Designing a nanobody against a DUF1330 domain-containing protein

Target, a DUF1330 domain-containing protein from Gammaproteobacteria: MPAFLIVHSKLTDADAFEHYVKAAGPSLERYQGTYLLGGSLSEVLEGSHDKDRTVIFQFPSIEDAKSWYQSEEYRSVKPLREHTGAFDFVLVNSF

Starting nanobody: QVQLVESGGGLVQAGGSLRLSCAASGFTIEDIVVGWYRQAPGKEREFVAAIVVFIGLTYYADSVKGRFTISRDNAKNTVYLQMNSLKPEDTAVYYCAVQRGGLVREEEDYPYWGQGTQVTVSS

Co-folded model of the target and the binder:
């Protein structure tokens, strides 16, 4: 069953973030992670939410997503994301 | 209404280069996925490359990796496909397509298509 990585973000340096994305993309693809959807916050209808961007990636399984996140390929580029913004990485099973 | 106009196709010798353009109107490309597909005579249309414009993430078919580069210019509302080291096997009609969300490599997830531009690579 597919798994979804939901990334909520608030960027402080868009150019540095793009650099990180280009460096991280090959690792994501190696573990069969693929972009599904993204957008900017319109409004918070209920509750609280402190980020203003959301991107969703799909993986074939939660194990693939976890393996990607823990991989040397991803860990080697993860520091490029530092100081580009604030991030919530949320991994969700599908039913 | 979404409108897509491809340009930059033509005849080129093997080993040469071409740059295709996909100019969009009726929407801003910042929030979409732009893909390039190609169809050679007698073959099914196949994925070539795509860019998730919102974040700059790129995808390539294995057959073009290292030779083709997809990029964007948000100010011109245009996506480019730079094709280097062209081979006769790259001869096809190249189509630009867009989607607002969905699987990047799935042709059926792209509701809007351009008219296509012919690329011919002679040996």
């Amino acid at each position: 069953m597919p798994a979804f990585l939901i990334v909520h973000s608030k960027l402080t340096d868009a150019d540095a973030f793009e650099h990180y994305v280009k460096a991280a993309g090959p690792s994501l693809e190696r573990y069969q992670g693929t972009y599904l959807l993204g957008g900017s916050l319109s409004e918070v209808l209920e509750g609280s939410h402190d980020k203003d961007r959301t991107v969703i990636f799909q993986f074939p399984s939660i194990e693939d997503a976890k393996s990607w996140y823990q991989s040397e390929e991803y860990r080697s580029v993860k520091p490029l994301r530092e100081h580009t913004g604030a991030f919530d990485f949320v991994l969700v099973n599908s039913f | 209404q979404v409108q897509l106009v491809e340009s930059g196709g033509g005849l080129v010798q093997a080993g040469g280069s071409l740059r295709l353009s996909c100019a969009a109107s009726g929407f801003t490309i910042e929030d979409i996925v732009v893909g390039w597909y190609r169809q050679a005579p007698g073959k099914e249309r196949e994925f070539v490359a795509a860019i998730v414009v919102f974040i700059g993430l790129t995808y390539y078919a294995d057959s073009v990796k290292g030779r083709f580069t997809i990029s964007r210019d948000n100010a011109k509302n245009t996506v480019y496909l730079q094709m280097n080291s062209l081979k006769p096997e790259d001869t096809a009609v190249y189509y630009c397509a867009v989607q607002r969300g969905g699987l990047v490599r799935e042709e059926e997830d792209y509701p809007y298509w351009g008219q296509g531009t012919q690329v011919t690579v002679s040996s």

The site spans a helical face of the target, including F17, E18, V21, K22 and E29, and neighbouring strands that carry T34 to S40, R53, V55, F57 and Q58. At the start, the nanobody's V33, V52, Y59 and V104 gather around target Y35, while its F54, I55 and L57 cover nearby strand and helix surface. Its R72 and R105 form salt bridges with target E18 and E29.

All structures and outcomes here come from computation, and no affinity has been measured. Residues are numbered sequentially along each chain, not by an antibody scheme. Each variant makes one swap in the nanobody and is compared with the parent, the best design so far.

1. What does F54Y, which adds a hydroxyl to a ring in CDR2, do? Result: the variant is predicted to bind more weakly. F54 lies against target G39, R53 and V55. Tyrosine keeps the contact with R53 and adds a hydrogen bond to it, but loses the other two. The new bond apparently does not repay the lost packing.

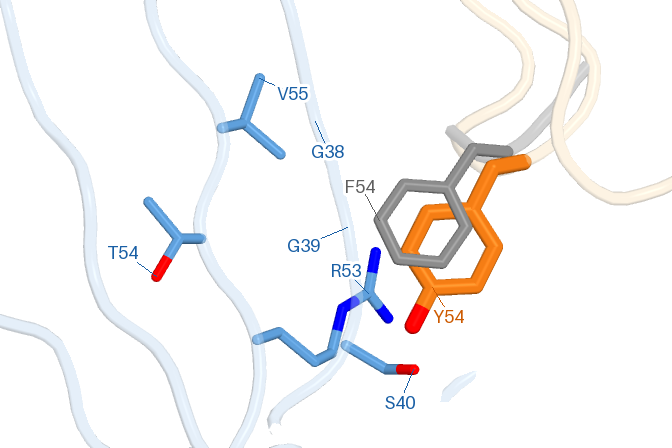
The F54Y swap near target G39, R53 and V55, with the old side chain gray, the new one orange and target residues blue. Throughout, dashed lines are the polar contacts of just the one model drawn; only those that persist from model to model count as bonds in the text.

2. How does G102H, in CDR3, compare with the parent? Result: it scores about level and is not kept. G102 makes a backbone-to-backbone hydrogen bond with target L36, which histidine replaces with packing. Nanobody V33, Y59 and V104 lose their contacts with target Y35, while I55 gains target Y35 and F57, and the G56 backbone bonds to target K22. The gains and losses seem to cancel.

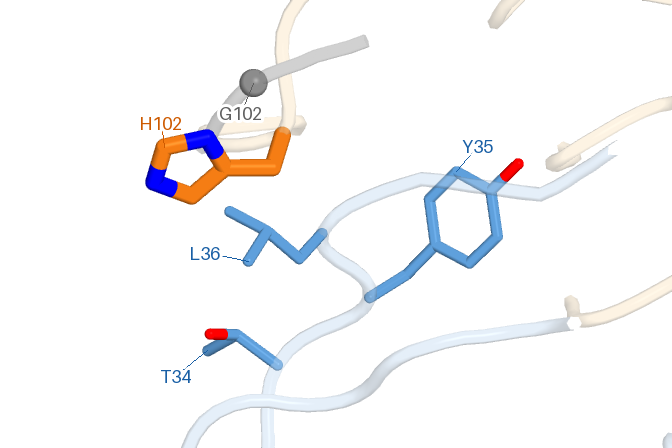
G102H beside target T34, Y35 and L36.

3. What follows from R105S, further along CDR3? Result: the modelled interface deteriorates. Arginine forms a salt bridge with E29 on the target's helix. Serine, short and uncharged, finds no lasting contact, which suggests that the charge pair is worth having.

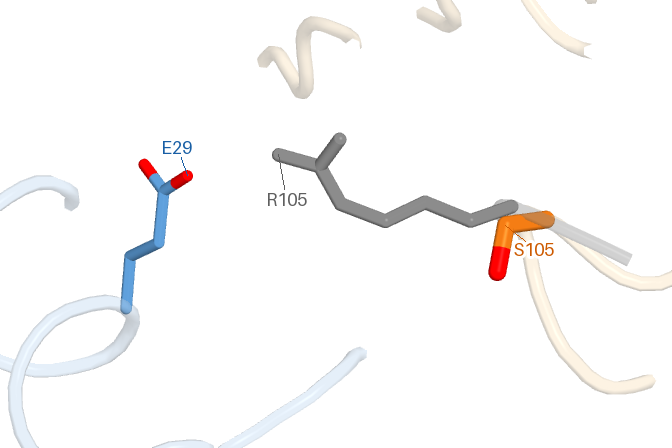
R105S and target E29.

4. How does F54L, an aliphatic replacement for the CDR2 ring, fare? Result: it is predicted to bind more tightly and becomes the parent. Leucine keeps target G39 and R53, gives up V55 and gains G38. Glycines leave a strand's backbone exposed, and a compact, branched side chain may fit against it better than either phenylalanine or tyrosine.

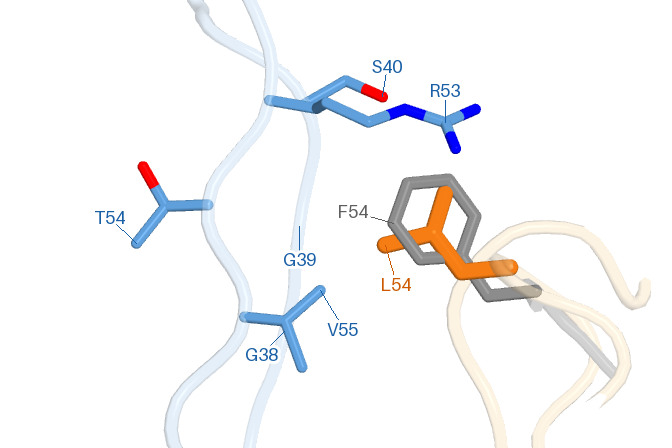
F54L with target G38, G39, R53 and V55.

5. What is the effect of G56A, one extra methyl group in CDR2? Result: predicted binding is essentially unchanged, so glycine stays. G56 only grazes target V21, whereas alanine rests against target E18. There is evidently room for a methyl, but little to gain from it.

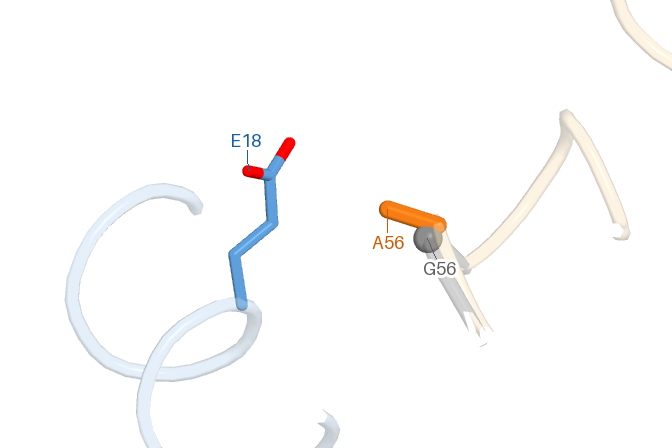
G56A next to target E18.

6. What happens when L103R puts a positive charge into CDR3? Result: the variant scores below the parent. Leucine brushes target T34 and L36, and arginine settles on no partner. Elsewhere, nanobody L57 gains packing with target F57, and Y59 with target E29. Burdening the loop's edge with an unpaired charge may cost something, though the contacts do not clearly explain the decline.

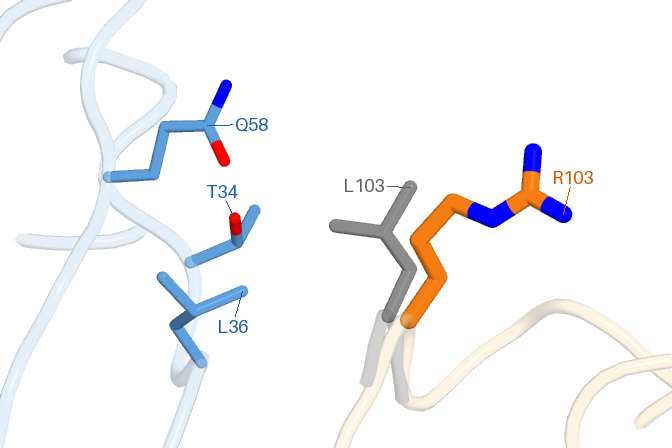
L103R near target T34, L36 and Q58.

7. How does the model treat L57W, in CDR2? Result: the variant is far less likely to bind, by the model, which cannot place it reliably on the target. Leucine sits against V21 on the target's helix. Tryptophan may be too bulky for that space, but without a trustworthy structure this remains a guess.

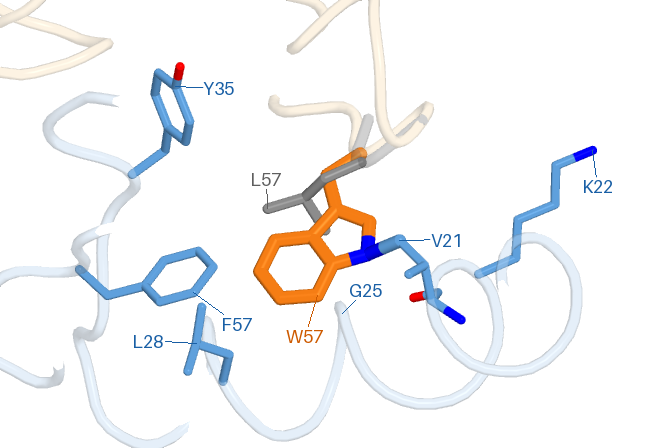
L57W among target V21, K22, G25, L28, Y35 and F57.

8. What does V104P do in CDR3? Result: the modelled interface improves, and proline is carried forward. Both valine and proline pack against target Y35, so the contacts alone do not account for the gain. Proline restricts the backbone and may hold the loop in a suitable shape, and its ring often sits well against aromatic side chains.

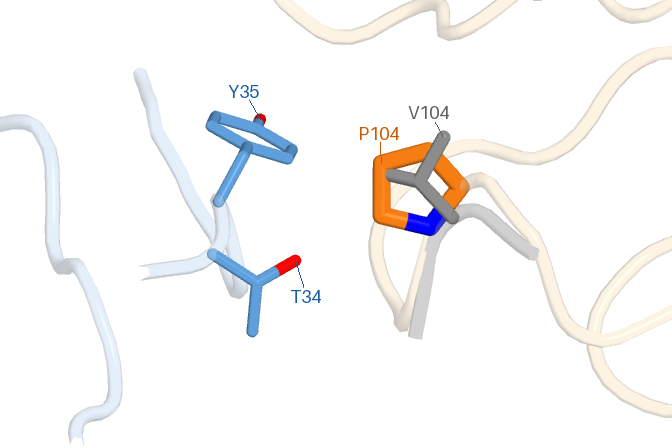
V104P beside target T34 and Y35.

9. What comes of G56D, an acidic swap in CDR2? Result: binding is predicted to be much weaker. In this parent, glycine lightly touches target E18 and V21. Aspartate forms a salt bridge with target K22, but also brings its negative charge close to target E18. Since neutral alanine is tolerated here, repulsion plausibly outweighs the new bridge.

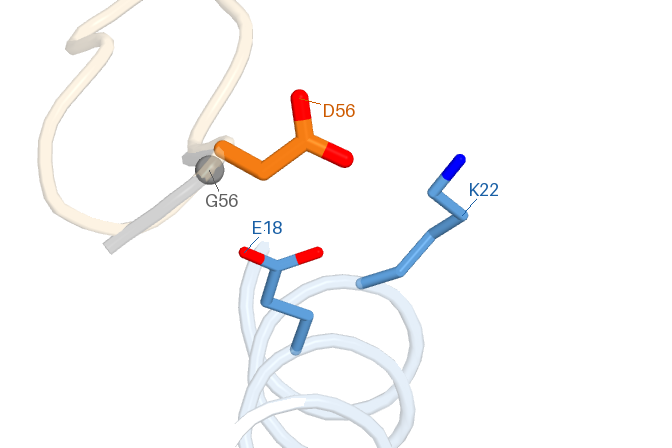
G56D with target E18 and K22.

10. How does Y59L, in CDR2, compare? Result: it scores far below the parent. Y59 hydrogen-bonds to the backbone of target Y35. Leucine is shorter, has no hydroxyl and holds no stable contact with the target. The tyrosine probably acts as an anchor, although this swap cannot separate the value of its ring from that of its hydroxyl.

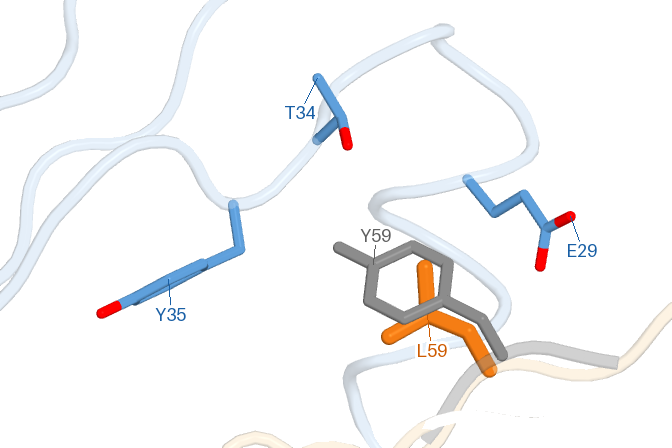
Y59L near target E29, T34 and Y35.

11. What does G102N, a small polar swap in CDR3, bring? Result: the modelled interface deteriorates sharply. Asparagine preserves glycine's backbone hydrogen bond with target L36. However, nanobody R105 loses its salt bridge with target E29, while D31 gains a hydrogen bond to target S40. A side chain here seems to disturb contacts elsewhere, as histidine does in an earlier parent, but this time with too little compensation.

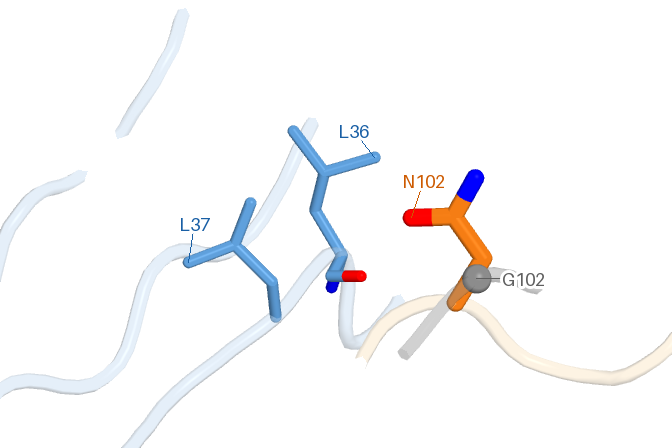
G102N alongside target L36 and L37.

12. What is the effect of E30T, in CDR1? Result: the variant scores much the same as the parent, which stays in place. Glutamate only skims target S40, and threonine makes no persistent contact. This position on the rim appears to contribute little either way.

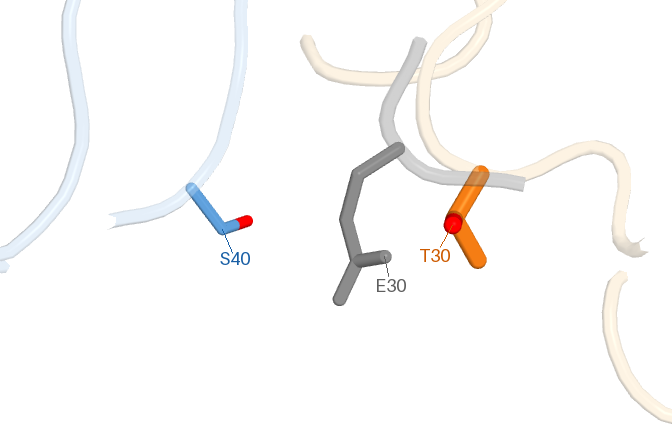
E30T and target S40.

13. How does I55F, an aromatic swap in CDR2, fare? Result: it is predicted to bind far more weakly, and no dependable complex emerges. In the parent, isoleucine nestles among target F17, V55 and F57, a hydrophobic patch between helix and strand. Phenylalanine is hydrophobic too, so its larger, flatter shape is the likely difficulty, though the uncertain structure cannot confirm this.

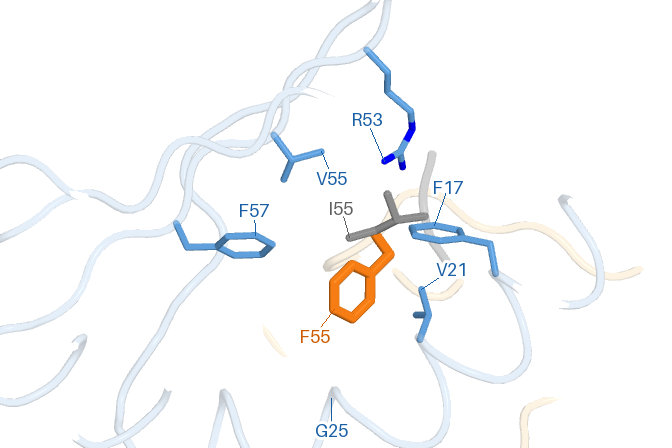
I55F among target F17, V21, R53, V55 and F57.

14. What happens with G102W, in CDR3? Result: by the model, the variant is much less likely to bind, and its position on the target is unresolved. Glycine's hydrogen bond with target L36 brings the two backbones close together. Histidine is accommodated with rearranged contacts, but the still larger tryptophan may not fit at all.

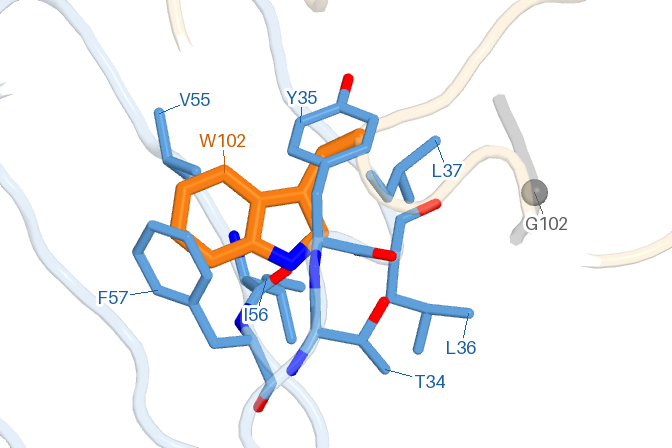
G102W, laid onto the parent's pose, with target T34, Y35, L36, L37, V55, I56 and F57.

15. What does L103K, a basic swap in CDR3, do? Result: it scores above the parent and takes its place. Leucine makes only glancing contact with target T34, Y35 and L36. Lysine lays its chain against target T34 and hydrogen-bonds to target Q58, which probably explains the gain. Arginine finds no such partner, so charge alone seems insufficient, although that variant also lacks the neighbouring P104.

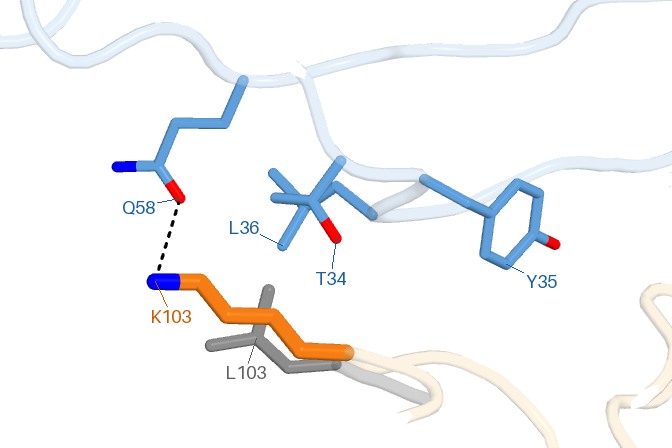
L103K with target T34, Y35, L36 and Q58.

16. How does L57K, a basic swap in CDR2, compare? Result: predicted binding falls steeply, and the model offers no convincing placement. The swap replaces leucine's nonpolar contact with target V21 by a long, charged side chain. Taken with the tryptophan variant, this suggests that the spot needs both modest size and hydrophobic character.

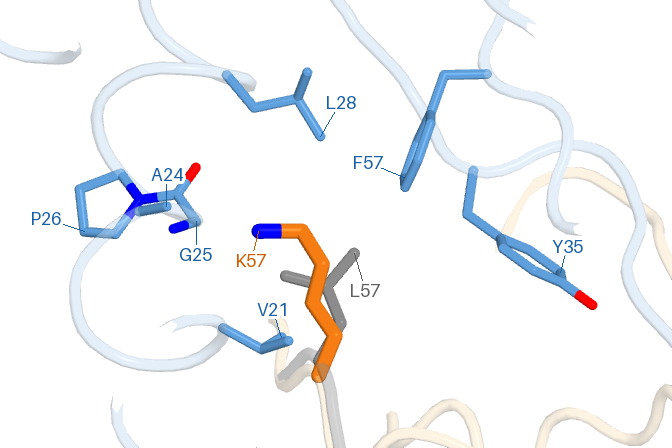
L57K, laid onto the parent's pose, near target V21, G25, L28, Y35 and F57.

17. What follows from R100T, in CDR3? Result: the modelled interface is neither better nor worse to any clear degree, and arginine stays. Both residues make only faint contact with target L37. Nanobody I55 loses its packing with target V21, at no evident cost. The long, charged side chain at position 100 appears to do little for the interface.

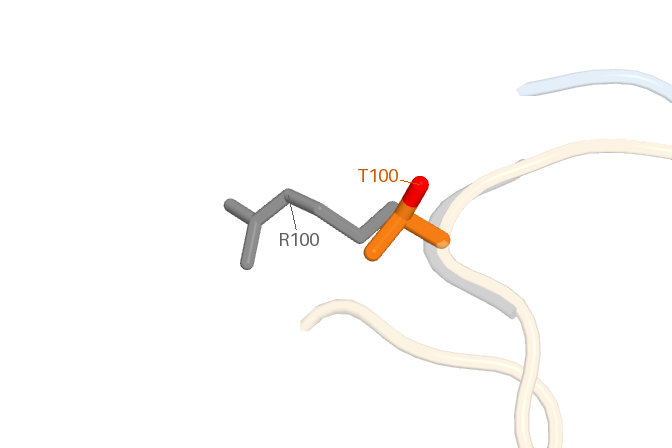
R100T, with no target residue close enough to be drawn.

The best design overall carries F54L, L103K and V104P. It is predicted to bind far more tightly than the starting nanobody, and the model is confident of its interface.

Final nanobody: QVQLVESGGGLVQAGGSLRLSCAASGFTIEDIVVGWYRQAPGKEREFVAAIVVLIGLTYYADSVKGRFTISRDNAKNTVYLQMNSLKPEDTAVYYCAVQRGGKPREEEDYPYWGQGTQVTVSS

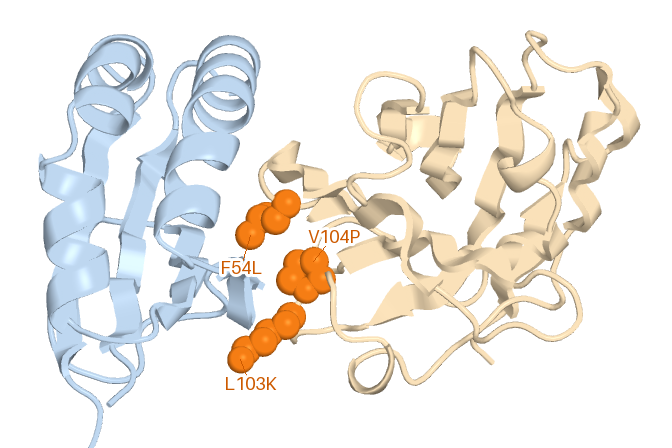
The whole final complex, with the target pale blue, the nanobody pale orange and the side chains that differ from the start as orange spheres.

What does this target want from a binder? The predictions favor compact hydrophobic side chains in CDR2: leucine at 54 over target G38, G39 and R53, isoleucine at 55 against target F17, V21 and V55, and leucine at 57 against target V21. Around target Y35, they favor proline at nanobody position 104 and tyrosine at 59, which bonds to the target's backbone. Nanobody V33 and V52 also pack there, but are untested.

In the polar contacts, the predictions favor nanobody K103 reaching target Q58 and R105 pairing with target E29. The bridge from framework R72 to target E18 is present in both the starting and final designs, though no swap probes it. Glycine is the safest choice at nanobody position 102, where the backbone meets target L36, while the swaps tried at 30 and 100 make little difference.

The predictions argue against aromatic rings at nanobody positions 54 and 55, tryptophan or lysine at 57, asparagine or tryptophan at 102, and an acid at 56, beside target E18. A new hydrogen bond or salt bridge seems to help only when it spares the surrounding packing and keeps like charges apart.